# Editing a nanobody against bacterial aldoketomutase

Our target is a bacterial aldoketomutase: MKYLHTMVRVTDVEASLKFYCEGLGLQEVRRTDNEKGRFTLIFLRAPGDEGGEVELTYNWDPEVYTGGRNFGHLAYRVADIYALCQHLQDLGVVINRPPRDGHMAFVRSPDGISVELIQDGTLPPQEPWASMPNTGSW

Our starting nanobody, numbered sequentially like the target: QVQLVESGGGLVQPGGRLRLSCAASGFTSRIITMQWYRQSPGTERELVAAILLGGGYADYGDSVKGRFTISRDNAKTTVYLEMNSLKPEDTATYYCSAWMRTSDYWGRGTQVTVSS

The two are predicted to dock like this:
Amino acid sequence: MKYLHTMVRVTDVEASLKFYCEGLGLQEVRRTDNEKGRFTLIFLRAPGDEGGEVELTYNWDPEVYTGGRNFGHLAYRVADIYALCQHLQDLGVVINRPPRDGHMAFVRSPDGISVELIQDGTLPPQEPWASMPNTGSW
Amino acid sequence: QVQLVESGGGLVQPGGRLRLSCAASGFTSRIITMQWYRQSPGTERELVAAILLGGGYADYGDSVKGRFTISRDNAKTTVYLEMNSLKPEDTATYYCSAWMRTSDYWGRGTQVTVSS
């Protein structure tokens, strides 16, 4: 058995690719349009990662999505959580749970998909993150 | 014409240092990520380092963490790989790659040989 991907729905492909690709550094590895089904599938993967993909599903007919209580989050191990959180913040992404101890942070996609960022190894606490309050939910 | 040109490879002693450069030219769309990969004969290509040009966030393969540093100069559309504490197992052809949302581009590579 091999894990392949987790699918999430998106309402805006460009906003989502800005978050996942420009923000998180994921690469688009394939894309499929289905005219009969009226959707687009986009598959994203971290550079050098063979362990699985995120599938973005864009339905061409407009919808409103909610997360509900059941879905949790995606998670990525990252090389420098402070540098990544600064980059995301500079792109306008809210840091919902900041990396106060240098270990873990949460952000959300444009459609509210929760993403956990986990520091590889250990970093000492660093300002402004160590004093930063939570914003919103995750 | 789109080009990625690697430079700075060569022969170096164990424990030595090298600096690779990759200059990108001819791109009409914004490059999102630039990367270094390496390959030795008989092995699969492996990620060495990747950098987001938009913010400079960098990530590394496990075998080079703490020894190699990737950096960027966006004004020149160039990335660098600073290689310290080089080991014989770092001997490989090093390839630069650029990713532009739906397509990737590759340089022809530069040889690094670590040998006494």
């Amino acid at each position: 058995m091999k894990y392949l991907h987790t699918m999430v729905r998106v309402t805006d492909v460009e906003a989502s690719l800005k978050f996942y690709c420009e923000g998180l550094g994921l690469q688009e590895v394939r894309r499929t349009d289905n005219e009969k089904g009226r959707f687009t599938l986009i598959f994203l993967r971290a550079p050098g990662d063979e362990g699985g993909e995120v599938e973005l599903t864009y339905n061409w007919d407009p919808e409103v999505y909610t997360g509900g209580r059941n879905f949790g989050h995606l998670a990525y191990r990252v090389a420098d959580i402070y540098a990544l959180c600064q980059h995301l913040q500079d792109l306008g992404v809210v840091i919902n749970r900041p990396p106060r101890d240098g270990h873990m942070a949460f952000v959300r996609s444009p459609d509210g998909i929760s993403v956990e960022l986990i520091q590889d190894g250990t970093l000492p606490p660093q300002e402004p993150w160590a004093s930063m309050p939570n914003t919103g939910s995750w | 014409q789109v080009q990625l040109v690697e430079s700075g490879g060569g022969l170096v002693q164990p424990g030595g240092r090298l600096r690779l450069s990759c200059a990108a030219s001819g791109f009409t769309s914004r490059i999102i990520t630039m990367q270094w990969y390496r390959q030795s004969p008989g092995t699969e290509r492996e990620l060495v380092a990747a950098i987001l040009l938009g913010g400079g966030y960098a990530d590394y393969g496990d075998s080079v963490k703490g020894r190699f540093t990737i950096s960027r100069d966006n004004a020149k559309t160039t990335v660098y790989l600073e290689m310290n504490s080089l080991k014989p197992e770092d001997t490989a052809t090093y390839y630069c790659s650029a990713w532009m949302r739906t397509s990737d581009y590759w340089g022809r590579g530069t040889q690094v040989t670590v040998s006494s």

Every structure and outcome here is a computed prediction, and none comes from measurement.

## 1. Trp99Leu

We begin with Trp99Leu in the nanobody's CDR3, where tryptophan lies against target Cys21, Leu26, Gln27 and Glu28. The edit is predicted to weaken binding greatly, so the starting sequence remains our working design. Leucine reaches only Gln27, probably because it cannot match the broad face of the indole ring.

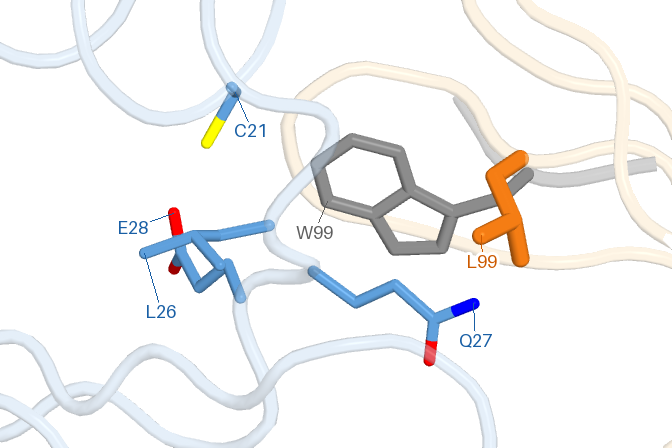
Trp99Leu, with the old side chain gray, the new one orange, and target Cys21, Leu26, Gln27 and Glu28 blue. Throughout, dashed lines are the polar contacts of just the one model drawn; the text follows the consensus of the predictions, so the two can differ.

## 2. Leu52Phe

In CDR2, Leu52Phe enlarges a residue that rests on target Gly25. The modelled interaction gets much weaker. Phenylalanine touches target Gly25 and His87, and binder Gly54 gains a backbone hydrogen bond to that histidine, while binder Gln35 loses its bond to target Gln27. The rigid ring may be too bulky, shifting the fit despite the added contacts.

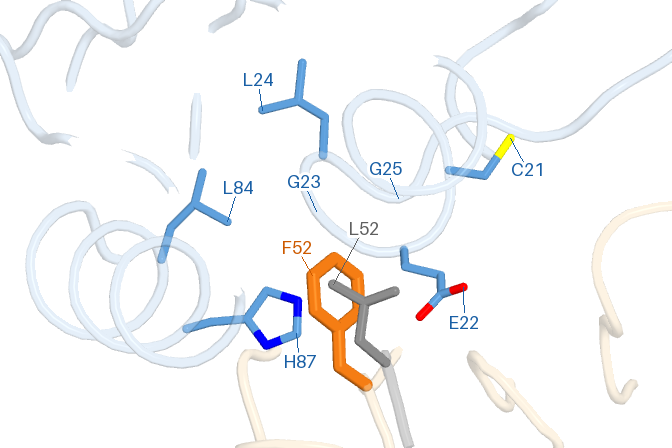
Leu52Phe beside target Cys21 through Gly25, Leu84 and His87.

## 3. Leu52Arg

Leu52Arg brings a positive charge to the same contact with target Gly25. This is predicted to be severely damaging. The variant has no reliable placement on the target, so we can only infer that a long, charged side chain suits this spot poorly.

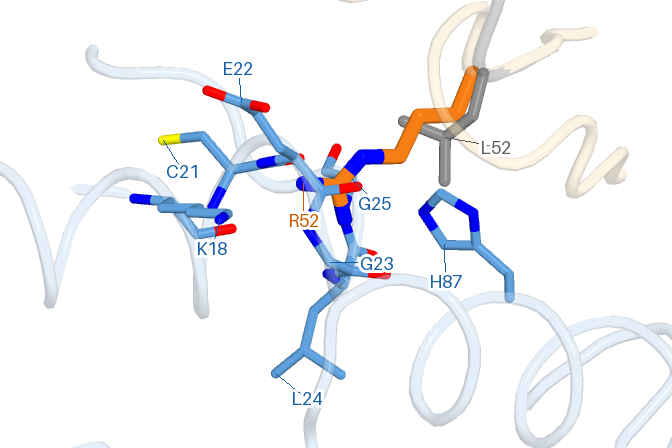
Leu52Arg laid onto the earlier design's pose, near target Lys18, Glu22, Gly25 and His87.

## 4. Thr102Asn

Back in CDR3, Thr102Asn replaces a threonine that just grazes target Glu28. The edit is predicted to be tolerated, with no clear gain, and we keep threonine. Asparagine is equally peripheral. Notice that binder Gln35 again loses its hydrogen bond to target Gln27, so that loss alone need not be costly.

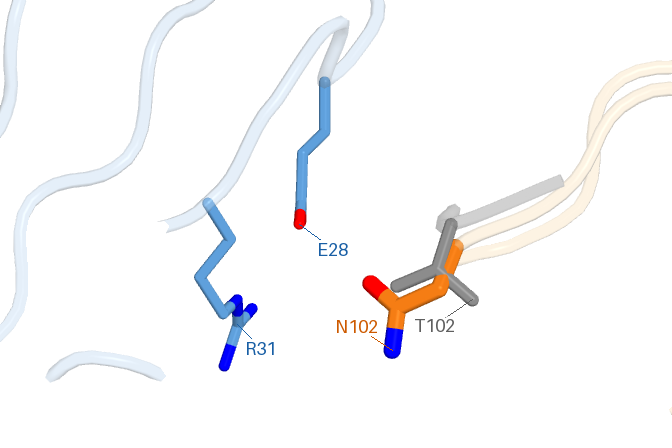
Thr102Asn near target Glu28 and Arg31.

## 5. Asp59Asn

Asp59Asn removes the charge from a CDR2 residue that sits against target Ala79. Binding is predicted to weaken sharply. Asparagine only brushes target Pro47 and Ala79, and the hydrogen bond from binder Gln35 disappears. Because the size hardly changes, the carboxylate itself probably matters, although it formed no salt bridge.

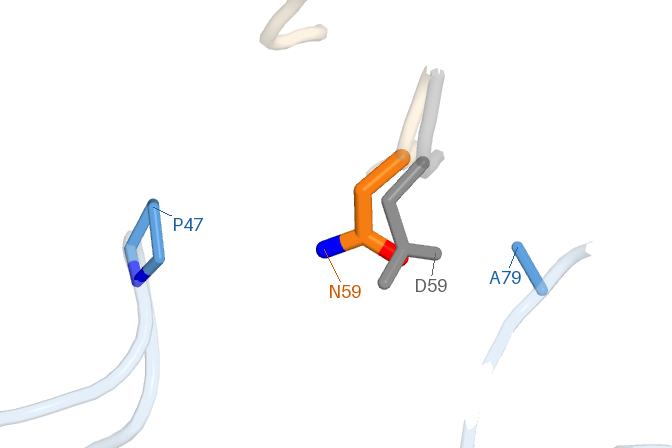
Asp59Asn beside target Pro47 and Ala79.

## 6. Leu52Asn

With Leu52Asn, a polar amide replaces the leucine over target Gly25. The modelled interaction becomes far weaker. No dependable bound arrangement emerges. One plausible reason is that burying an amide costs it hydrogen bonds to water, a price leucine does not pay.

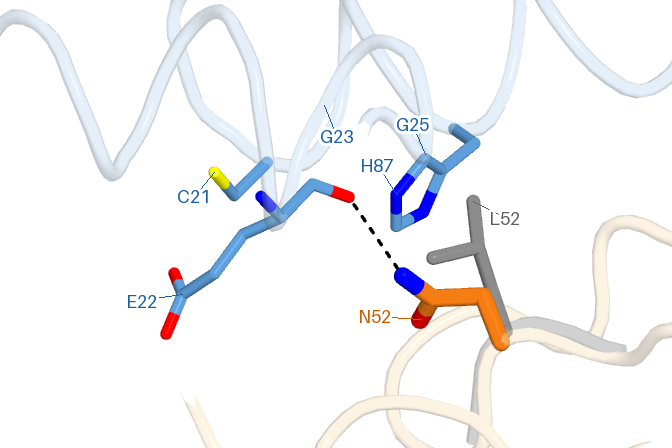
Leu52Asn near target Cys21, Glu22, Gly25 and His87.

## 7. Gly54Tyr

Gly54Tyr adds a ring where a CDR2 glycine skims target His87. It is predicted to weaken binding. Tyrosine contacts target His87 and Leu91 and makes a backbone hydrogen bond to the histidine, which binder Leu52 now touches too. These gains don't explain the result; perhaps the loop needs glycine's flexibility.

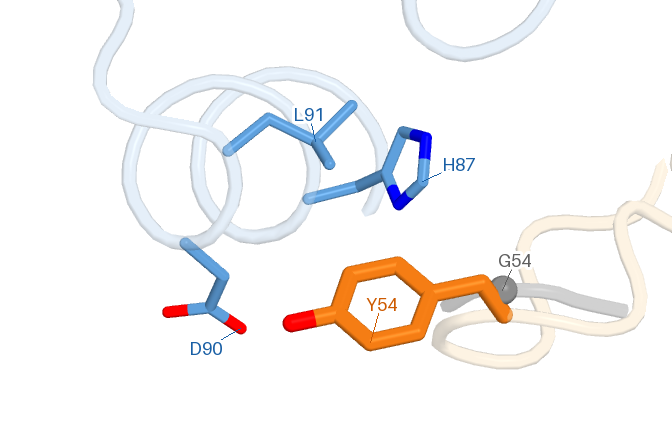
Gly54Tyr with target His87, Asp90 and Leu91.

## 8. Tyr57Thr

Now consider Tyr57Thr. This CDR2 tyrosine hydrogen-bonds to the backbone of target Ala79 and leans on target Asp80 and Leu84. The edit is predicted to be highly damaging, and the nanobody's position becomes uncertain. Threonine also has a hydroxyl, but presumably lacks the reach and surface to do either job.

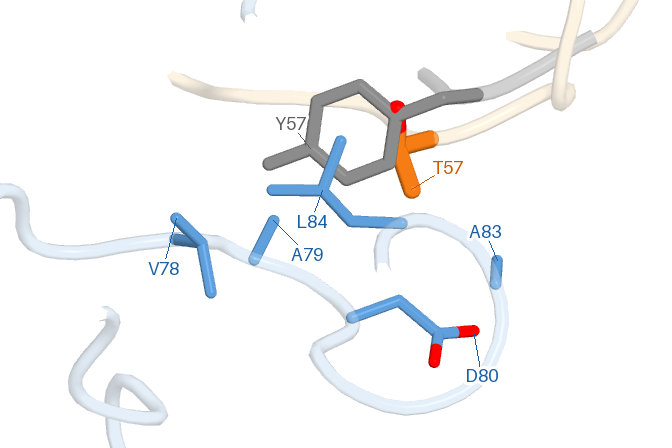
Tyr57Thr beside target Val78, Ala79, Asp80, Ala83 and Leu84.

## 9. Arg101Ser

Arg101Ser shortens a CDR3 residue that forms salt bridges with target Glu14 and Glu22 and lies along target Leu17. The modelled interaction gets weaker. Serine scarcely reaches target Leu17 and Glu28, though binder Gly55 gains a backbone hydrogen bond to target His87. The likely cost is the loss of charge pairing with this acidic patch.

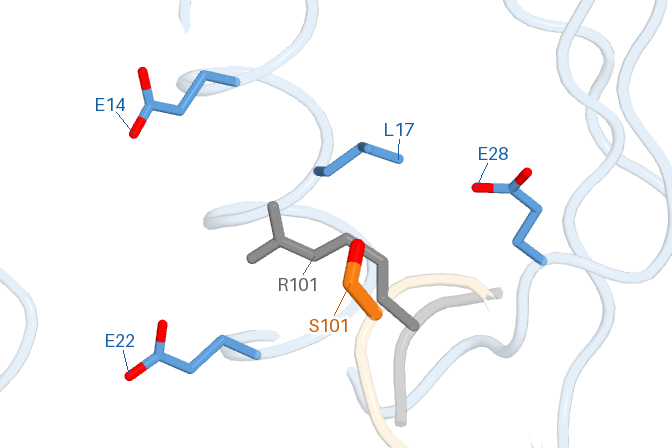
Arg101Ser among target Glu14, Leu17, Glu22 and Glu28.

## 10. Gln35Arg

In CDR1, Gln35Arg replaces the glutamine that hydrogen-bonds to target Gln27. We see a large predicted weakening, and no trustworthy complex. Since losing that bond was tolerated in variant 4, arginine's length or charge is the likelier problem.

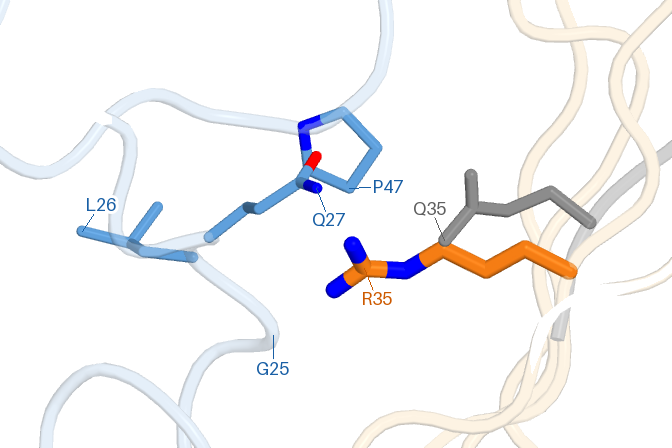
Gln35Arg near target Gly25, Leu26, Gln27 and Pro47.

## 11. Gly55Phe

Gly55Phe changes another CDR2 glycine in faint contact with target His87. This is predicted to weaken binding severely. The variant cannot be placed with confidence; the ring may crowd the target's helix or distort the binder's loop.

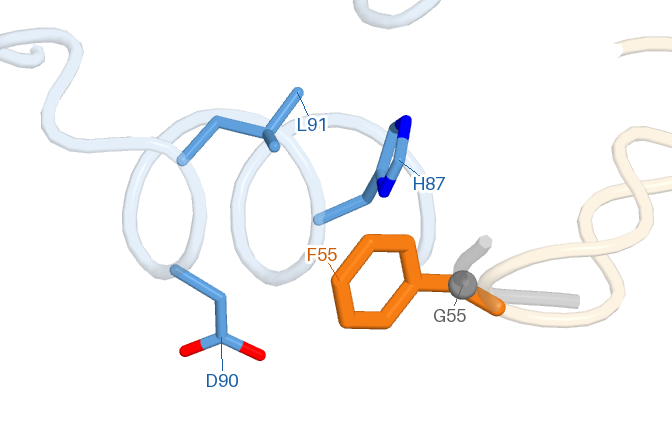
Gly55Phe with target His87, Asp90 and Leu91.

## 12. Trp99Pro

Trp99Pro returns us to the tryptophan covering target Cys21, Leu26, Gln27 and Glu28. The edit is predicted to be damaging, though less so than leucine. Proline retains only Gln27, again suggesting that the large ring matters.

Elsewhere, binder Arg30 loses its salt bridge to target Glu22, and binder Arg101 lets go of target Glu14 and Leu17. Binder Ile32, Gln35 and Leu52 pick up target Cys21, Pro47 and His87, respectively. This reshuffling doesn't clearly explain the milder penalty.

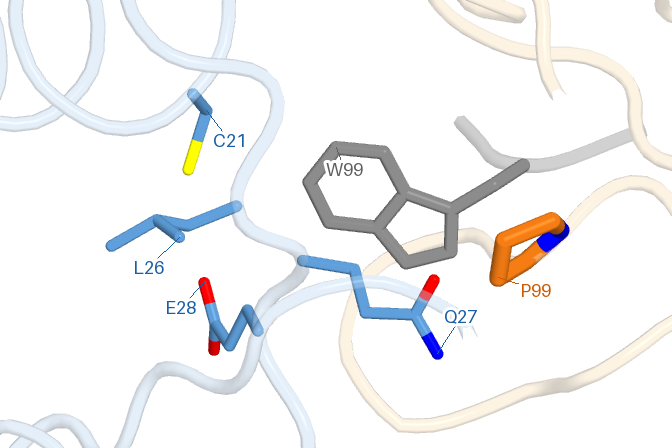
Trp99Pro beside target Cys21, Leu26, Gln27 and Glu28.

## 13. Leu52Met

Leu52Met swaps the leucine on target Gly25 for an unbranched hydrophobic chain. Predicted binding is essentially unchanged, and leucine stays. Methionine touches target Leu24, Gly25 and His87. Its flexibility may let it fit where phenylalanine could not, but the extra contacts bring no evident benefit.

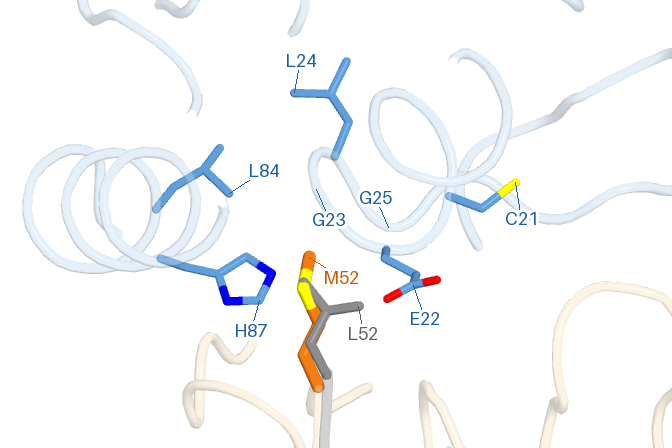
Leu52Met beside target Cys21 through Gly25, Leu84 and His87.

## 14. Arg30Lys

Arg30Lys alters the CDR1 residue that forms a salt bridge with target Glu22. The swap is predicted to be tolerated, and the working design keeps arginine. Lysine makes the same bridge, suggesting that either positive side chain serves.

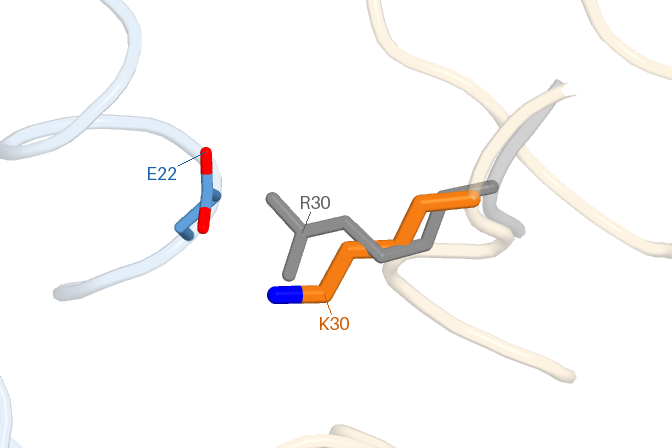
Arg30Lys next to target Glu22.

## 15. Asp59Glu

Asp59Glu lengthens the acidic residue against target Ala79 by one methylene. The edit is predicted to strengthen binding, and it enters the working design. Glutamate contacts target Val78 and Ala79 and hydrogen-bonds to the Ala79 backbone. Binder Leu52 also gains target His87, while binder Arg101 loses target Leu17. The extra length probably brings the carboxylate within reach of the backbone NH.

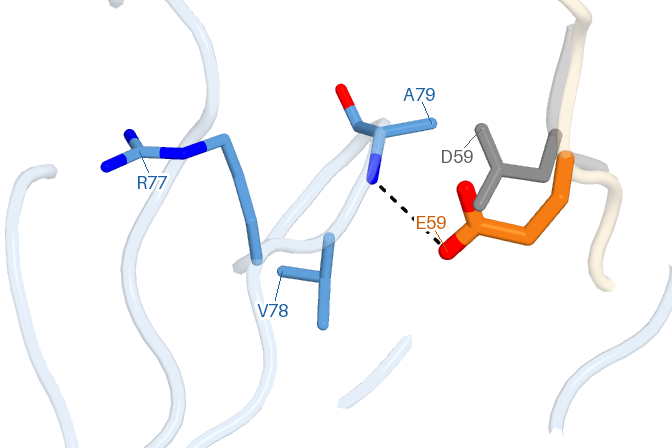
Asp59Glu with target Arg77, Val78 and Ala79.

## 16. Leu52Ile

With Glu59 in place, Leu52Ile moves the branch point of a side chain now touching target Gly25 and His87. This is predicted to be advantageous, so we carry it forward. Isoleucine keeps both partners, binder Tyr57 gains target His87, and binder Arg101 recovers target Leu17. The changed shape may help the surrounding loops settle.

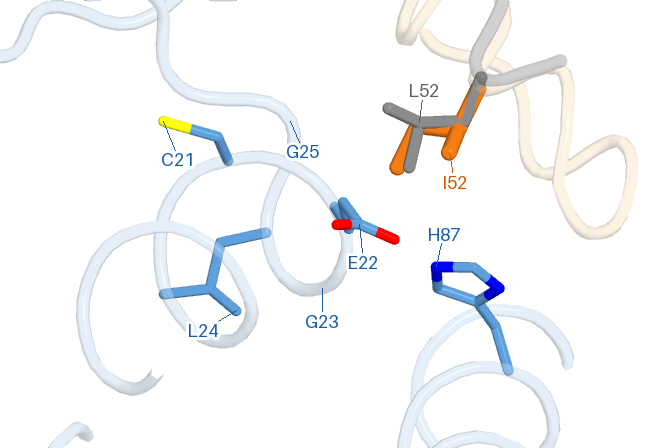
Leu52Ile beside target Cys21 through Gly25 and His87.

## 17. Glu59Lys

Glu59Lys reverses the charge of the residue that touches target Val78 and Ala79 and bonds to the latter's backbone. The modelled interaction gets much weaker, so glutamate stays. Lysine bonds instead to the backbone of target Pro47. Binder Tyr57 loses both its contact with target His87 and a hydrogen bond to the backbone of target Asp80. Lysine's ammonium group cannot accept a hydrogen bond, which may be why it turns away.

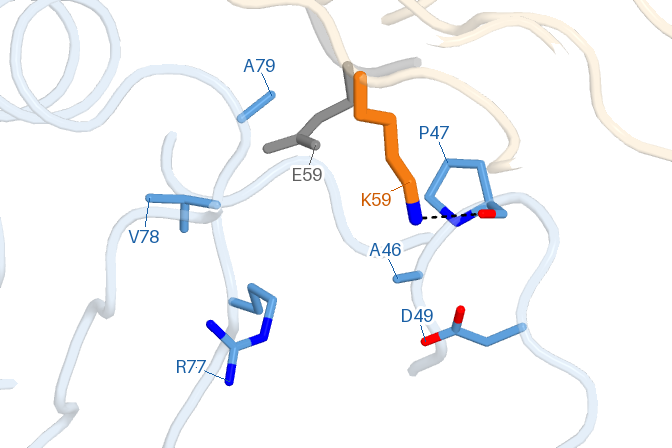
Glu59Lys among target Pro47, Asp49, Arg77, Val78 and Ala79.

## What this target wants from a binder

The best design is variant 16, which combines Asp59Glu and Leu52Ile and is predicted to bind far more strongly than the start: QVQLVESGGGLVQPGGRLRLSCAASGFTSRIITMQWYRQSPGTERELVAAIILGGGYAEYGDSVKGRFTISRDNAKTTVYLEMNSLKPEDTATYYCSAWMRTSDYWGRGTQVTVSS

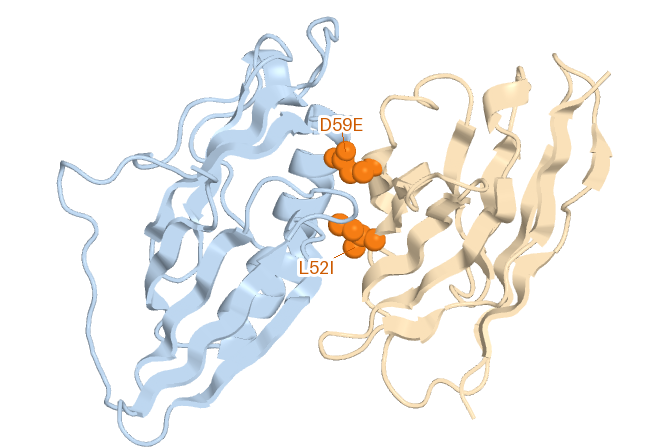
The final complex, with the target pale blue, the nanobody pale orange, and the Leu52Ile and Asp59Glu side chains as orange spheres.

In the binder's CDR2, the predictions favor an acid at position 59, preferably glutamate, which reaches the backbone of target Ala79. They favor tyrosine at 57 and a medium-sized hydrophobic residue at 52, with isoleucine the best of those tried. In CDR3, they favor the broad ring of Trp99 and the long, positive Arg101 near target Glu14. Binder position 30 accepts arginine or lysine, and 102 accepts threonine or asparagine.

The predictions argue against aromatic rings at binder positions 52, 54 and 55, polar or charged residues at 52, arginine at 35, loss of the negative charge at 59, and smaller residues at 57, 99 and 101. Extra contacts alone are a poor guide here: both predicted gains come from keeping a side chain's chemistry while adjusting its reach or shape.